Engineer: The target is a thioredoxin family protein from an unclassified Methyloversatilis.

Target sequence: MAKEWTVFVLCAEWCGVCRAFQPACQSFVQANPEVGLYWIDIEDEADRLGSLEVETFPTIAIARGADPVFFGPMKPDMRQIESLMNARQDKAWCSEEGGQWVRALMEAFTRSDDGKC

Starting minibinder: MELSAREKFRIIRALYREVKRENPELRERIIEAFDPFAEAGRPSDEEIDEMYRIMLRILEEAA

The two are predicted to dock like this:
């Protein structure tokens, strides 16, 4: 079953800021059952990510239903993610290419529990 | 022939991926060595250059 909101947190384990962010992501999901959150280690999932190259950590992807909402670098702070969801804009805050990456992530990960918090 | 920082960063990540798969002890060494660069965002080009040198050094010592 698709959640109302899907959030992908693209991180690398060698990045200490990313590792420190993970507990906040877990707490957020516990408090917000309408959100599906996937913490993705880009090195573990490289084959599934295909040509997506992430150089900025964390990089966040957000979808509402099936529609891309956001793709880009973000500070490791759930308040910024909450702000995007609360703004309730149907208009994507990402390039066409970013939206294609959000759709690719939805296809790759939401049919399984890989990386799901 | 000089590698760009972008190319060095791709190499760092490819090498890390191989190490993570093959050598858990070496993985831990790399994570500790990269801790000074663990800020949100993309590392600067200078930081990437230093990470690249550190990665190669660690791999050489392990060989």

Analyst: Every structure and effect here is computed by a prediction model, not measured.

Engineer: The first round swaps F9H and R13N into the binder. Phe9 rests against the target's Trp14 and Glu55, while Arg13 touches its Glu43 and hydrogen-bonds to its Val54 backbone. What happens?

Analyst: The modelled interaction gets weaker, and the binder cannot be placed reliably. Histidine is more polar than phenylalanine and asparagine shorter than arginine, so either could contribute. The starting design stays.

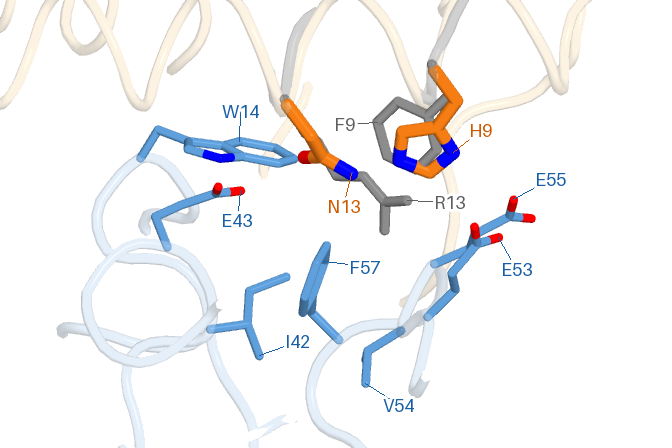
F9H and R13N overlaid on the earlier pose near target Trp14, Glu43 and Val54, with old side chains gray, new ones orange and target residues blue. In every panel, a dashed line is a polar contact in that particular model; some don't hold up in repeat predictions, and the text doesn't count them.

Engineer: What about E39H and A40E? Both loop residues graze the target's Val17 and Phe57, and Ala40 also brushes its Pro58 and Pro76.

Analyst: The modelled interaction is essentially unchanged, though the pose is uncertain. Such glancing contacts may contribute little. Neither swap is kept.

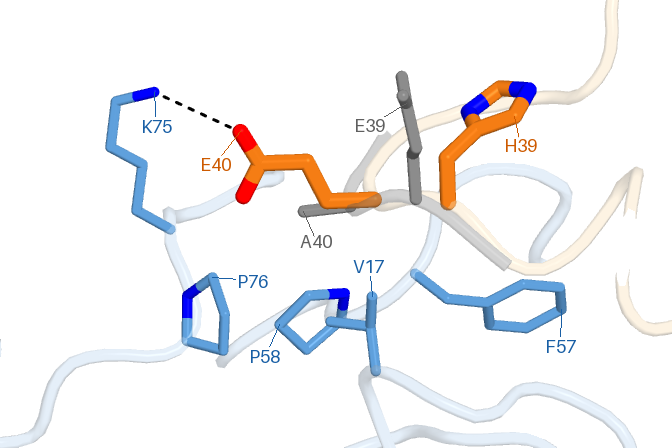
E39H and A40E near target Val17, Phe57 and Pro76.

Engineer: Next come R27E, A38G and A40S. Arg27, in the second helix, forms a salt bridge with target Glu13, and both alanines skim the target around Val17.

Analyst: The modelled interface improves, making this the best design so far. Glu27 and Ser40 have no stable contacts, and Gly38 just grazes the target's Val17. Binder Tyr16 loses its hydrogen bond to target Glu13, but binder Arg13 gains target Trp14, and binder Asp35 pairs with target Arg19. A shifted fit may outweigh the lost bridge, though no swap is isolated.

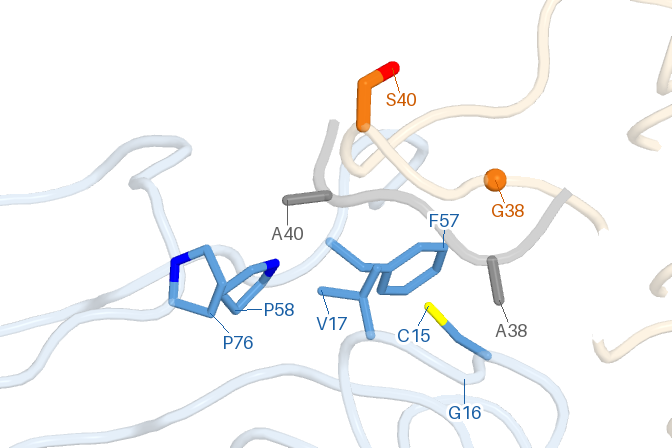
A38G and A40S near target Cys15, Gly16, Val17 and Phe57.

Engineer: And R6M, Y16F and I31V? Arg6 pairs with target Glu55, Tyr16 lies against target Trp14 and Glu43, and Ile31 against target Glu13 and Trp14.

Analyst: This is expected to be a much weaker binder, with no dependable pose. Losing a charge, a hydroxyl and some nonpolar bulk together probably loosens several anchors.

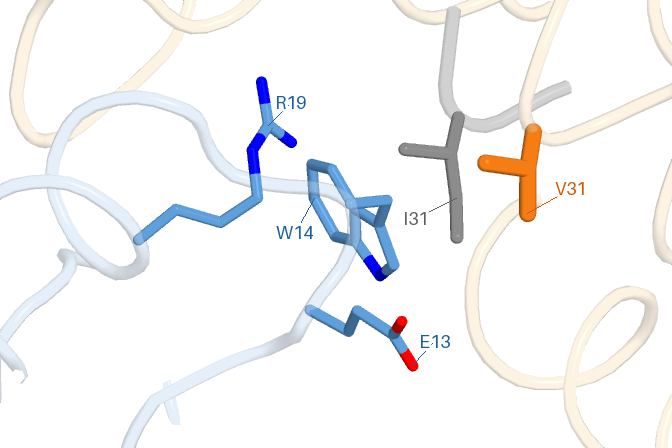
I31V beside target Glu13 and Trp14.

Engineer: How about N23S and E39R? Asn23 has no lasting target contact, and Glu39 only brushes target Val17.

Analyst: The modelled interface deteriorates, leaving the placement uncertain. The old contacts don't explain why.

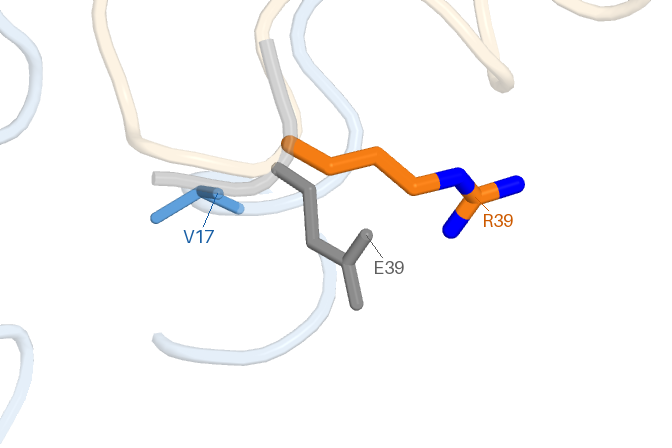
E39R near target Val17.

Engineer: Then K20R and G41F. Lys20 forms a salt bridge with target Asp44, and Gly41 makes a backbone-to-backbone hydrogen bond with target Phe57.

Analyst: The modelled interaction gets weaker, and no clear pose emerges. Arginine preserves the charge, so I suspect the bulky ring disturbs a loop shape that glycine allows.

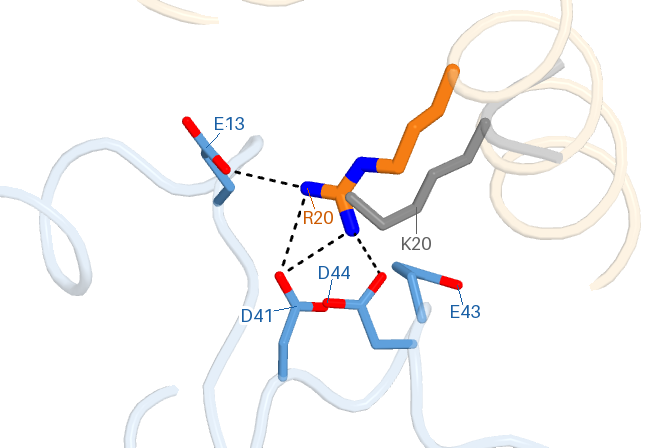
K20R near target Glu13, Asp41 and Asp44.

Engineer: What of F9I, Y16W and R17H? Phe9 and Tyr16 both lean on target Trp14, while Arg17 pairs with target Glu43 and touches its Ala46.

Analyst: The modelled interface deteriorates sharply, with no trustworthy pose. Reshaping two contacts with the tryptophan may spoil the fit, and mostly neutral histidine is a poor substitute in a salt bridge.

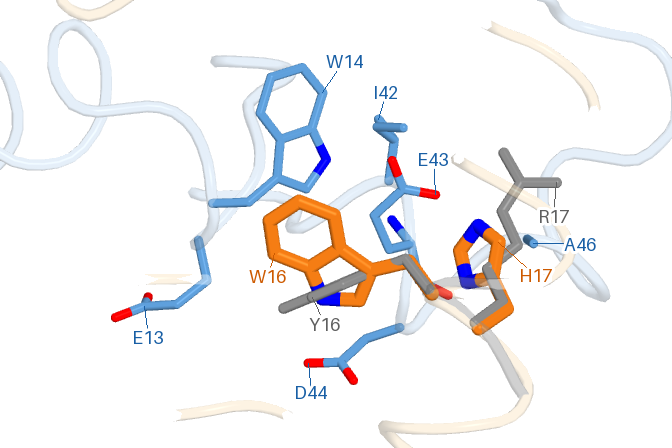
Y16W and R17H overlaid on the earlier pose near target Trp14, Glu43 and Ala46.

Engineer: This round pairs E39R with P43F. Glu39 grazes target Val17, and Pro43, in the same loop, makes no consistent contact.

Analyst: The modelled interaction gets much stronger, and this becomes the best design so far. Phe43 nestles against the target's Trp14, Cys15 and Phe57, while Arg39 still only skims its Val17. Binder Arg13 gains contact with target Ile42 but loses its hydrogen bond to target Val54. Covering a hydrophobic patch with a ring is the likeliest benefit, although P43F is not tested alone.

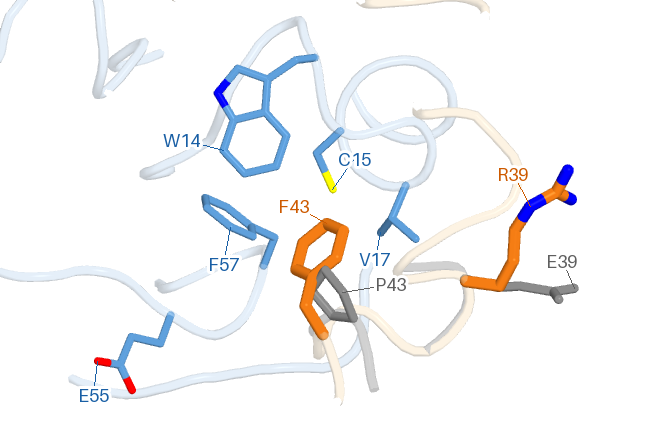
P43F and E39R near target Trp14, Cys15, Val17 and Phe57.

Engineer: What do R6N and I31S do? Arg6 bridges to target Glu55, and Ile31 sits against target Glu13 and Trp14.

Analyst: A far weaker binder is expected, and its position is unresolved. Asparagine lacks the charge and serine the nonpolar surface, so both contacts plausibly suffer.

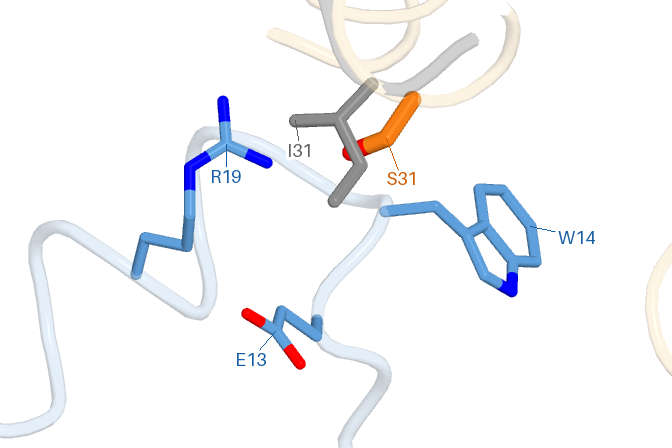
I31S beside target Glu13 and Trp14.

Engineer: And F9E with F43K? Both rings touch target Trp14, and Phe43 also covers its Cys15 and Phe57.

Analyst: The modelled interaction gets far weaker, without a credible pose. Charged groups are costly to bury and probably cannot replace rings on this hydrophobic patch.

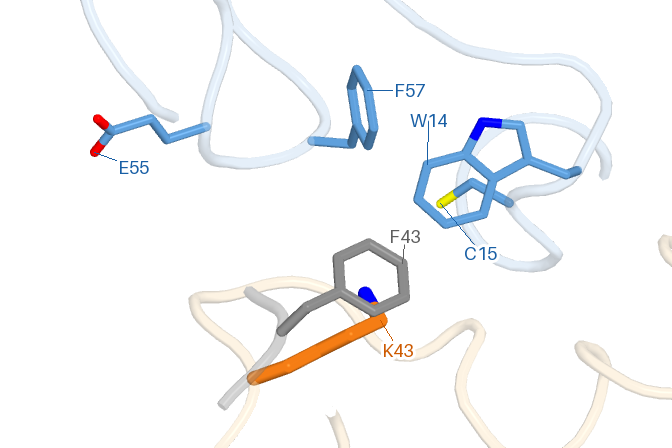
F43K near target Trp14, Cys15 and Phe57.

Engineer: Suppose those same phenylalanines flanking target Trp14 get F9W and F43Y instead?

Analyst: The modelled interface deteriorates. Tyr43 keeps the same partners and Trp9 adds the target's Glu55 and Phe57, but binder Arg13 loses target Trp14. Extra bulk or polarity may disturb a snug fit, so more contacts need not help.

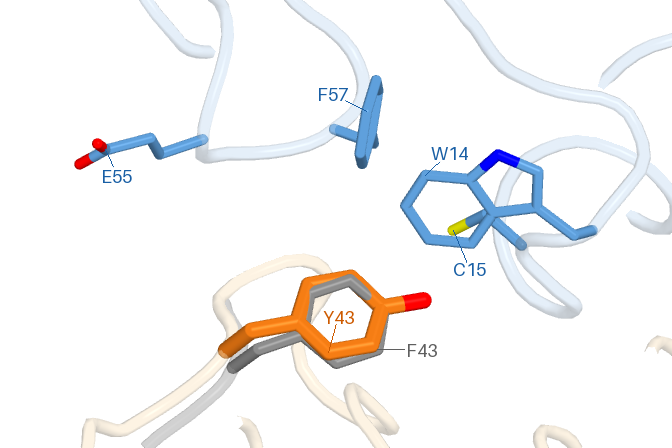
F43Y against target Trp14, Cys15 and Phe57.

Engineer: Next are E27R, G38A and S40D. Glu27 now sits near the like-charged target Glu13, Gly38 brushes target Val17, and Ser40 has no steady partner.

Analyst: This is expected to be a much weaker binder. Arg27 regains its salt bridge and binder Tyr16 its hydrogen bond, both with target Glu13. Ala38 and Asp40 only graze the target. However, binder Arg13 loses target Trp14, and binder Phe43 loses target Cys15. The packing around that tryptophan may matter more than the restored polar contacts.

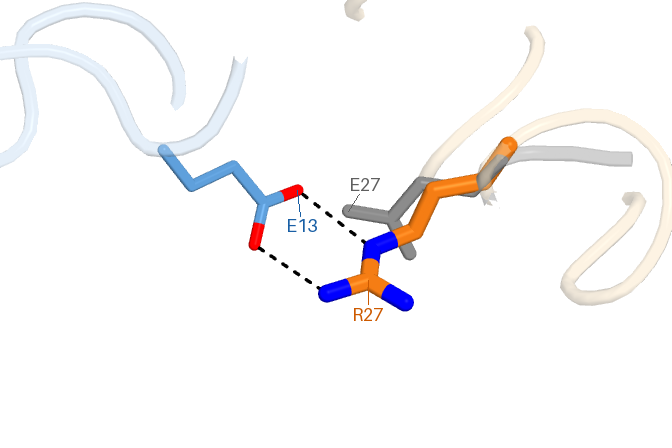
E27R beside target Glu13.

Engineer: What about F9E, R10H and Y16M? Phe9 and Tyr16 flank target Trp14, and Arg10 pairs with target Glu53.

Analyst: The modelled interface deteriorates badly, and the pose is unreliable. Two rings disappear, and the first helix becomes less positive against an acidic surface, either of which could hurt.

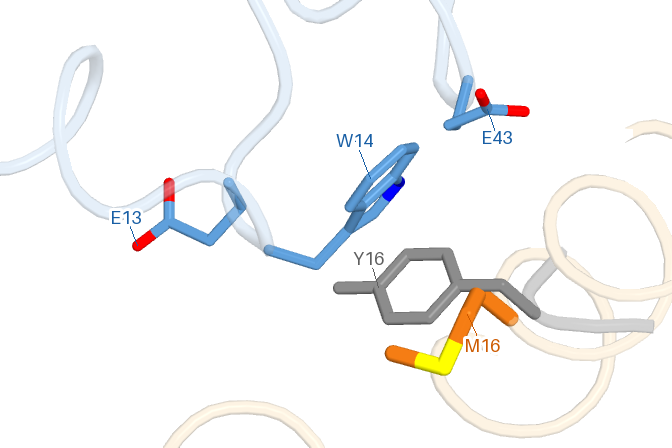
Y16M near target Glu13, Trp14 and Glu43.

Engineer: And Y16W with F43P? Tyr16 contacts target Trp14 and Glu43, while Phe43 covers target Trp14, Cys15 and Phe57.

Analyst: The modelled interaction gets much weaker, with no settled placement. Restoring proline presumably uncovers the hydrophobic patch, and tryptophan may be too large for position 16.

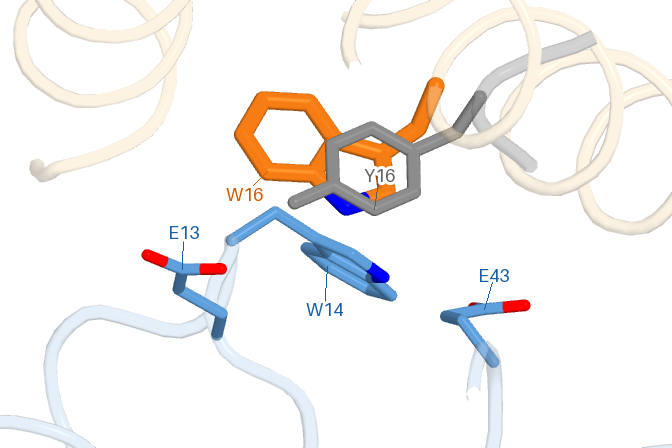
Y16W near target Glu13, Trp14 and Glu43.

Engineer: How do R10Y and I31E fare? Arg10 bridges to target Glu53, and Ile31 rests on target Glu13 and Trp14.

Analyst: Expect a far weaker binder, whose pose the model cannot pin down. Tyrosine cannot form the salt bridge, and Glu31 would probably put a negative charge on the target's tryptophan, close to another acid.

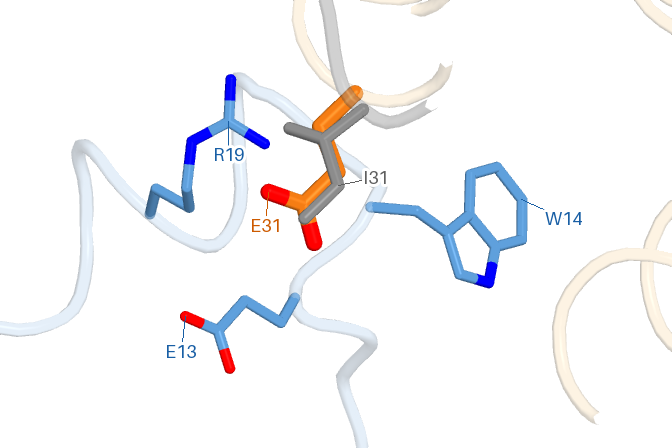
I31E beside target Glu13 and Trp14.

Engineer: What about R6K and K20R? Arg6 pairs with target Glu55, and Lys20 now with target Glu13, Asp41 and Asp44.

Analyst: The modelled interface improves, and both swaps are kept. Lys6 reaches the target's Glu53 as well as Glu55, while Arg20 retains the lysine's partners. Binder Phe9 regains target Glu55, and binder Arg13 hydrogen-bonds to the target's Ile42 backbone. Keeping the charges while changing their geometry may refine the fit. K20R's presence here also points toward G41F as the earlier problem.

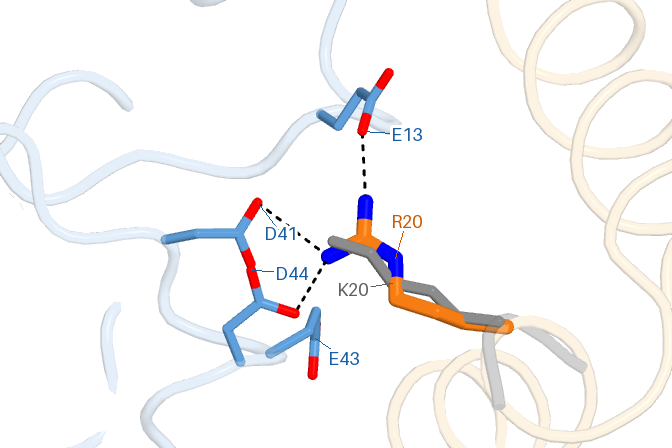
K20R among target Glu13, Asp41 and Asp44.

Engineer: Which design comes out best overall?

Analyst: That one, carrying R6K, K20R, R27E, A38G, E39R, A40S and P43F. It is expected to be a much stronger binder than the start, and its interface is confidently predicted.

Final sequence: MELSAKEKFRIIRALYREVRRENPELEERIIEAFDPFGRSGRFSDEEIDEMYRIMLRILEEAA

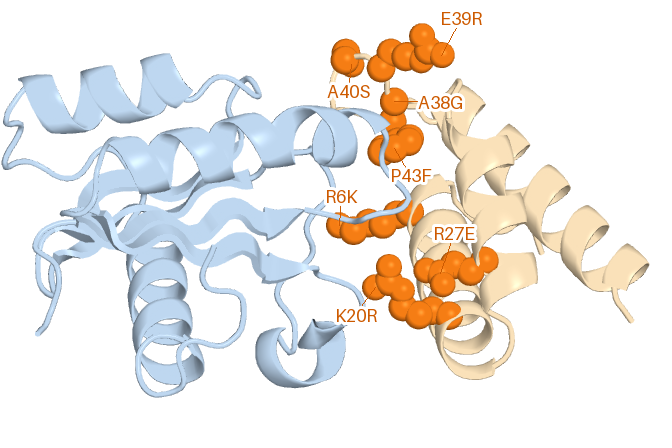
The whole final complex, with the target pale blue, the binder pale orange and side chains that differ from the start as orange spheres.

Engineer: So what does this target want from a binder?

Analyst: The predictions favor a hydrophobic collar around the target's Trp14, made of binder Phe9, Tyr16, Ile31, Phe34 and Phe43, with the last also covering target Cys15 and Phe57. Binder Gly41 adds a backbone hydrogen bond to that Phe57.

They also favor positive side chains along the first helix. Binder Lys6 and Arg10 meet target Glu53, with Lys6 also reaching Glu55. Binder Arg13 and Arg17 meet target Glu43, and binder Arg20 meets target Glu13, Asp41 and Asp44. Binder Asp35 complements target Arg19.

Since the swaps come in groups, individual preferences are inferred. The predictions argue against charging, shrinking or enlarging the collar residues, neutralizing the first helix, adding bulk at position 41, or gaining a salt bridge at the expense of packing around the target's Trp14.